# Side-chain changes in a minibinder against a Bacillota DUF5082 domain-containing protein

The binder covers a helical surface of a DUF5082 domain-containing protein from Bacillota, where aromatic and aliphatic side chains form a hydrophobic patch bordered by polar and charged residues. The 64-residue minibinder meets this surface with its first and third helices. All structures and binding effects described here are computed, and none has been measured.

Target sequence: MESLHWINGQITRTQNSLYMLHLQLDEKRRDLERLVLAQANLQENQEKLKQYKTQCTKPDLTENTWAGHLADQYEQWKELTLFRSYIDLYDYQLTQTLEQLNDKIKETKQSIIDIRMDLSTQSHILDDLYGKQRRELLN

Starting binder sequence: MTKQKEKALKAMQKEVERLGKRAGVSEETVEKYKQDLVESSGSMLEMFEVTVEFIKIAKEKAKQ

Predicted complex (target, then binder):
Amino acid sequence: MESLHWINGQITRTQNSLYMLHLQLDEKRRDLERLVLAQANLQENQEKLKQYKTQCTKPDLTENTWAGHLADQYEQWKELTLFRSYIDLYDYQLTQTLEQLNDKIKETKQSIIDIRMDLSTQSHILDDLYGKQRRELLN
Amino acid sequence: MTKQKEKALKAMQKEVERLGKRAGVSEETVEKYKQDLVESSGSMLEMFEVTVEFIKIAKEKAKQ
């Protein structure tokens, strides 16, 4: 049979733990929001890169029958090869960043789950302590 | 990453200059886009966008 003094001390400690867990949960939820926004922005950028690559892939010769224009198209294609290589390099780096970001999002979601489980545990402990307090006060 | 952006800027300005000359784009327009690339040099994606926009202009000019 625990004393009322001990019970009240444990109630205070448990209330403090719940307060700190709520602060941690709020912080992690804000982190997740920022990560998801960053992910959406990077995915949009990746879609733009696909469009830019398509626009640089083929010279348009369908409406031009002059012989010199075929040679000009080939030379323009050669110049675009260097530009295309920079797009491919950036696309590779963006893909790597998106993979790292996805991993961080998964970690943050797991942290939120873990904090919510800790909150549930501490809430149950607090309810049990209030029950003990009521019984001690009626005695 | 800064050195990569500097190399990309120079390559894209070279592409704009060469393509503009062959397509008959005015020197004024070529210099405008080269300056737009400088102003966009903090972002690889923006530099790509500027260059692609110029490629479209050059292709249209070449059809004339």

Changes always refer to binder residues. Each design is made from, and compared with, the best design so far, initially the starting sequence.

1. E49M+K56H alters two charged residues of helix 3: E49 rests against target Y52, and K56 grazes target Q55. The result is a predicted loss, and the starting design stays. The variant cannot be placed reliably on the target, so contacts do not explain the result.

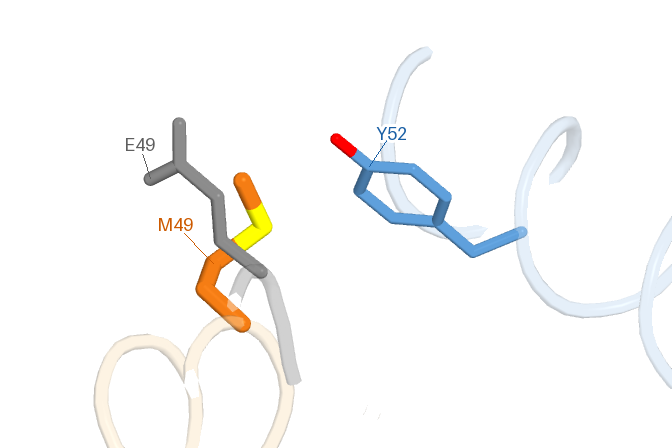
E49M beside target Y52, with the old side chain gray, the new one orange and target residues blue. Each close-up shows one of several predicted models, with close polar atoms joined by dashes; the text follows the consensus of the predictions, so the two can differ.

2. A11K+L45N replaces A11, which touches target L82 and Y86, and L45, which touches target N45 and L49. The pair is computed to be unfavorable. No dependable structure emerges, but putting polar groups at two largely nonpolar contacts is a plausible cause.

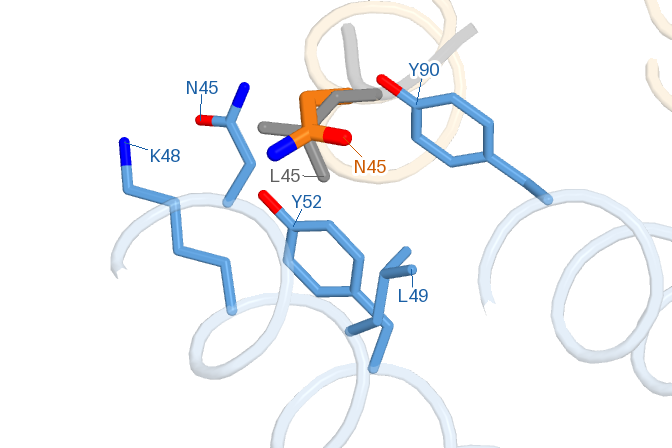
L45N among target N45, K48, L49, Y52 and Y90.

3. F48Y+I55H acts on helix 3, where F48 sits among target L49, Y52, F83, Y86, I87 and Y90, and I55 meets target L80 and F83. A predicted loss follows, with an uncertain binding mode. Burying either the hydroxyl or the imidazole may be costly.

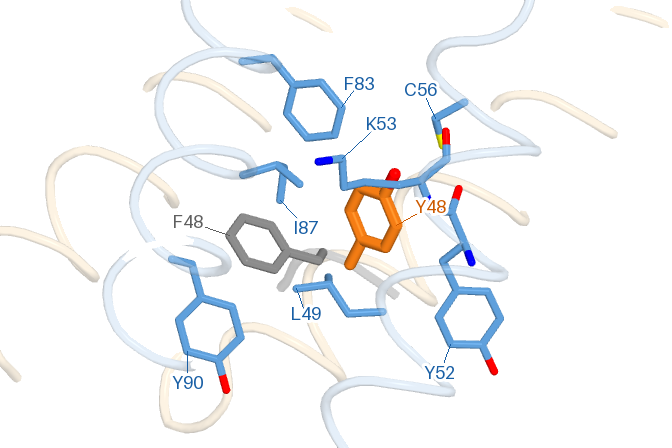
F48Y with target L49, Y52, F83, I87 and Y90.

4. F48Y+I55Y places tyrosine both in the aromatic cluster around binder F48 and at the contact of I55 with target L80 and F83. This is computed to be unfavorable and yields no reliable complex. Added bulk or polarity could be responsible, although F48Y is never tested alone.

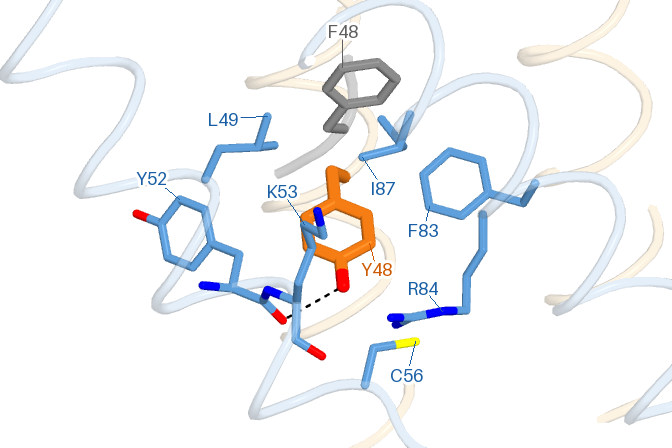
F48Y near target L49, Y52, F83 and I87.

5. Q4L+M44L exchanges Q4, which touches target L89 and hydrogen-bonds to target Q93, and M44, which lies against target Y90. The outcome is a predicted loss. The new contacts are uncertain, but leucine cannot make that hydrogen bond and may fit the tyrosine less well than methionine.

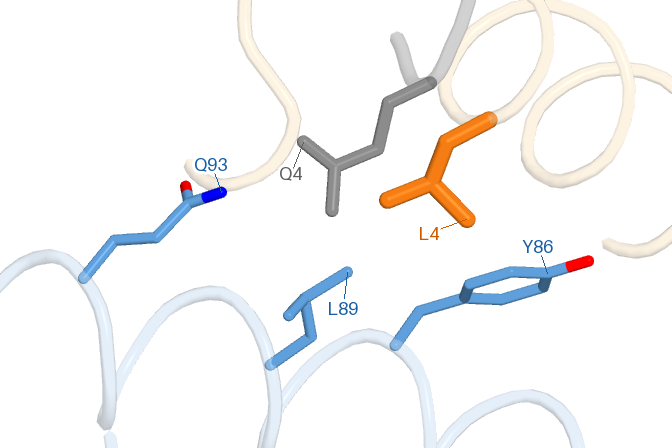
Q4L beside target Y86, L89 and Q93.

6. L45M changes a single helix 3 residue in contact with target N45 and L49. It gives a large predicted gain and becomes the best design so far. M45 keeps both neighbors and adds target K48 and Y90, while binder I55 picks up target C56. The longer, unbranched side chain probably spans this patch better than leucine.

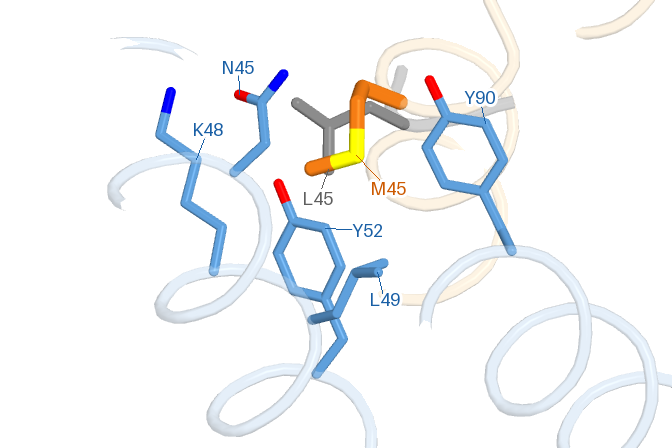
L45M among target N45, K48, L49, Y52 and Y90.

7. R22E+F48Q reverses the charge of R22, now salt-bridged to target E79, and removes the F48 ring from the target's aromatic cluster. The predicted loss is large, and no trustworthy placement is found. Repulsion between carboxylates and lost hydrophobic packing could both contribute.

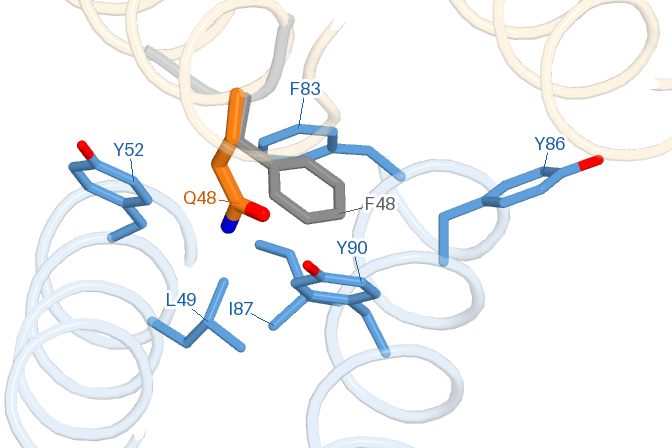
F48Q, laid onto the earlier design's pose, with target Y52, F83, Y86 and Y90.

8. M45L+K59R replaces M45, which contacts target N45, K48, L49 and Y90, and K59, which hydrogen-bonds to the backbone of target Q55. The combination is computed to be unfavorable. R59 bonds to the backbone of target Q55 and C56 and touches target W66, but L45 trades target L49 and Y90 for Y52. Given design 6, losing methionine likely outweighs anything the arginine adds.

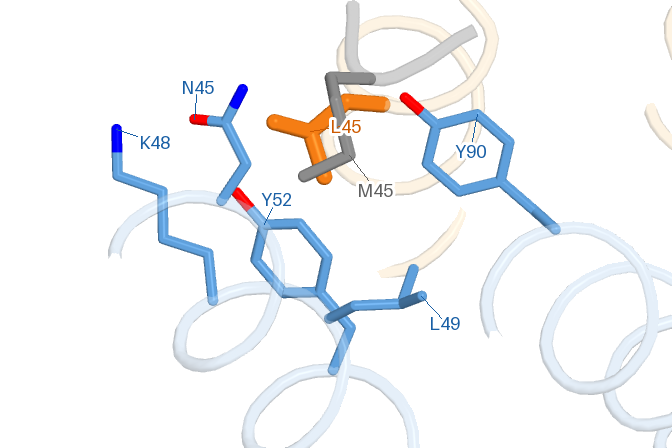
M45L with target N45, K48, L49, Y52 and Y90.

9. M12F+M45L puts a ring at M12, a helix 1 neighbor of target F83, and shortens M45 in its patch between target N45 and Y90. There is a predicted loss. F12 reaches target Y86 as well as F83, while L45 lacks the contact with target K48 and binder I55 leaves target C56. Leucine is again the likely cause, leaving the effect of M12F unresolved.

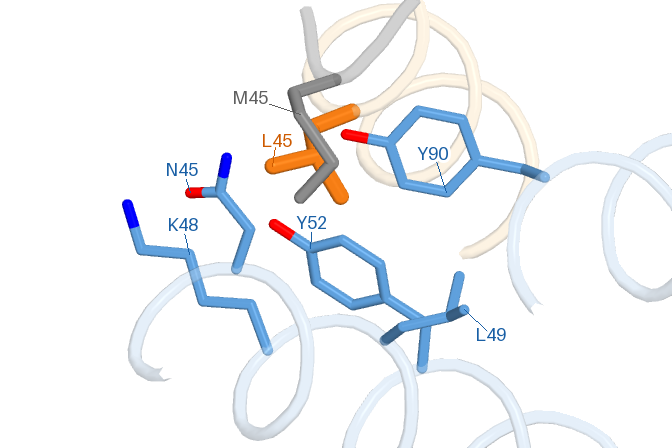
M45L against target N45, K48, L49, Y52 and Y90.

10. A8K+A62I enlarges two alanines: A8 lies against target Y86, and A62 only brushes target Q76. The design is computed to be strongly unfavorable, with no well-defined complex. Lysine may not fit where a methyl group meets the tyrosine, though the isoleucine could also matter.

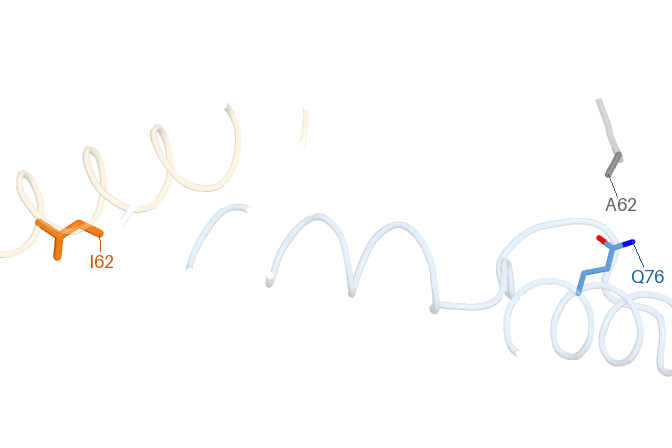
A62I, laid onto the earlier design's pose, beside target Q76.

11. F48K puts lysine in place of the ring surrounded by target L49, Y52, F83, Y86, I87 and Y90. This alone brings a large predicted loss. The binder's position becomes uncertain, probably because the change removes aromatic packing and would bury a charge.

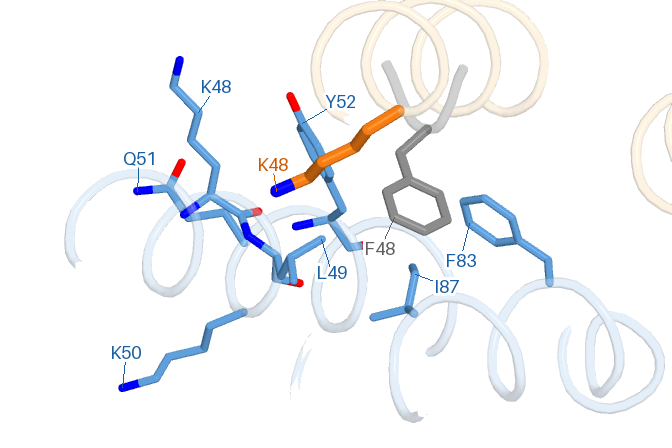
F48K, superimposed on the earlier design's pose, with target L49, Y52, F83 and I87.

12. K7F+T51Q changes K7, which skims target Y86, and T51, which sits against target F83. The pair is computed to be highly unfavorable and gives no dependable contacts. Glutamine may be too long for the space threonine occupies, but the two changes cannot be separated.

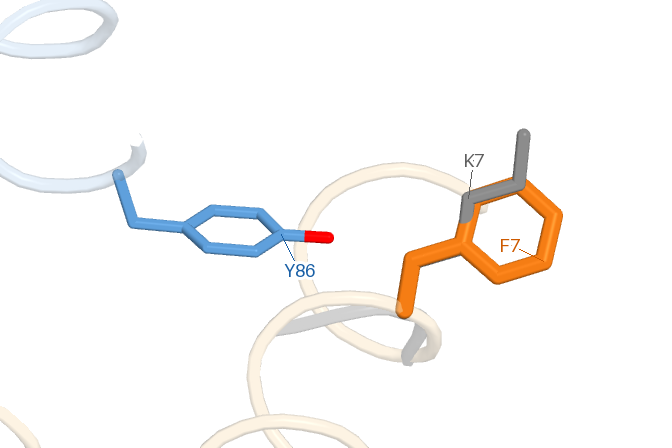
K7F, laid onto the earlier design's pose, beside target Y86.

13. M12E introduces a carboxylate where methionine leans on target F83. The predicted loss is large. Although no reliable structure is available, the likely cost is stripping water from a charged group next to a nonpolar ring.

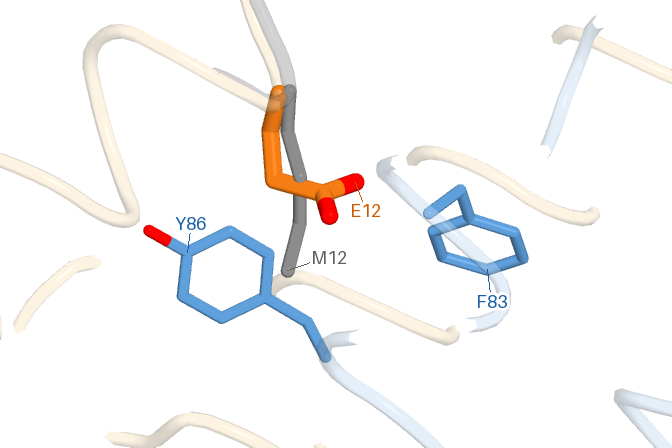
M12E, superimposed on the earlier design's pose, with target F83 and Y86.

14. F48D substitutes a short acidic side chain for the ring within the target's aromatic cluster. A large predicted loss results, and the binding mode is undefined. Since both charges fare badly here, the site probably needs nonpolar bulk.

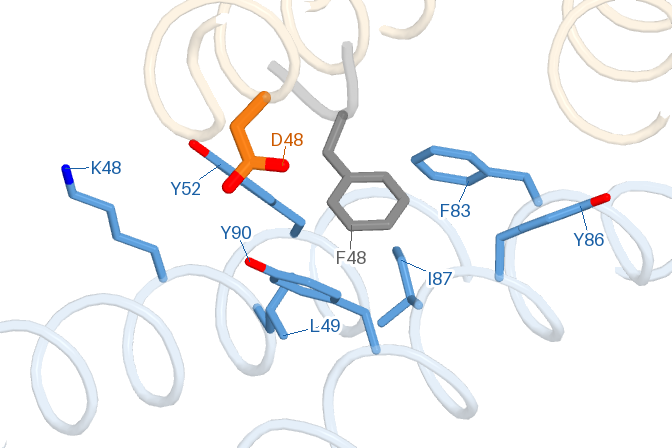
F48D, laid onto the earlier design's pose, among target Y52, F83, Y86 and Y90.

15. R18H+V50I replaces R18, which meets target E79 through packing, a salt bridge and a hydrogen bond to its backbone, and V50, which has no persistent target contact. The pair is computed to be favorable and is carried forward with M45. H18 only grazes target E79, and I50 still has no steady partner on the target. Elsewhere, binder E15 gains target F83 and binder K56 gains target Q55, while binder I55 loses target C56. These shifts do not clearly explain the result.

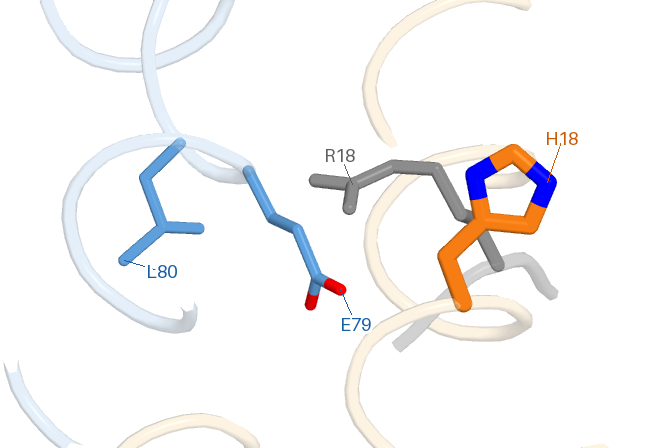
R18H beside target E79 and L80.

16. E15D+F48L shortens E15, which touches target L80 and F83 and hydrogen-bonds to the latter's backbone, and puts leucine in the aromatic cluster that holds binder F48. The design shows a large predicted loss and cannot be positioned with confidence. Leucine may underfill the site, and aspartate may fall short of the glutamate's contacts.

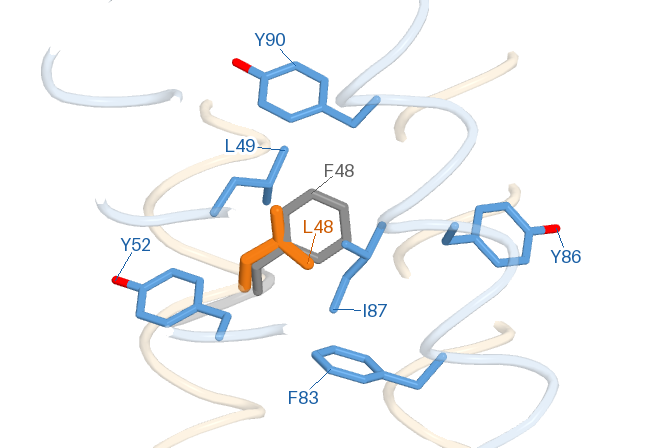
F48L among target L49, Y52, F83, Y86, I87 and Y90.

17. E15L+L19M alters successive turns of helix 1, where E15 contacts target L80 and F83 and L19 contacts target Q76. The outcome is a predicted gain, and both changes are kept. L15 gives up the backbone hydrogen bond and lies against target E79, L80 and F83, while M19 reaches target L80 in addition to Q76. Binder H18 now touches and hydrogen-bonds to target E79. Better nonpolar coverage of target L80 and one less acid near target E79 may both help.

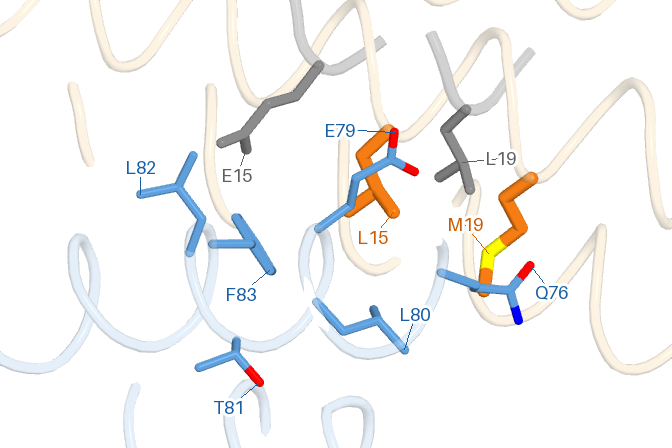
E15L+L19M with target Q76, E79, L80 and F83.

Design 17 is the best overall. It carries E15L+R18H+L19M+L45M+V50I, has a confidently modeled interface and shows a large predicted gain over the start.

Final binder sequence: MTKQKEKALKAMQKLVEHMGKRAGVSEETVEKYKQDLVESSGSMMEMFEITVEFIKIAKEKAKQ

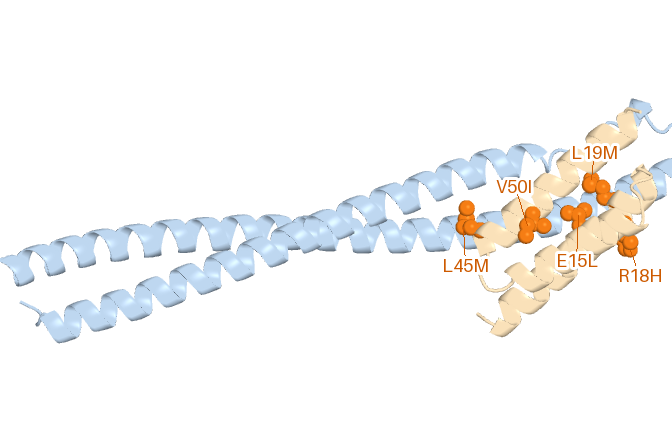
The whole final complex, with the target pale blue, the binder pale orange and side chains that differ from the start as orange spheres.

For this target, the predictions favor a binder that covers the patch around target F83, Y86 and Y90 with closely fitting nonpolar side chains. On helix 3, they favor phenylalanine at position 48, at the center of the aromatic cluster, and methionine over leucine at position 45. On helix 1, position 12 is better as methionine than as an acid. These three preferences rest on single changes.

The remaining evidence comes from paired changes and is less certain. It favors L15 with M19 over target L80, and H18, beside target E79, together with I50. It also supports keeping small residues at binder positions 8 and 11, compact T51 and aliphatic I55 against target F83, and a positive charge at binder position 22 by the target's acidic edge. The predictions most clearly disfavor charge at binder position 48 and an acid at position 12, and every design that replaces binder F48, even with tyrosine or leucine, is computed to be unfavorable.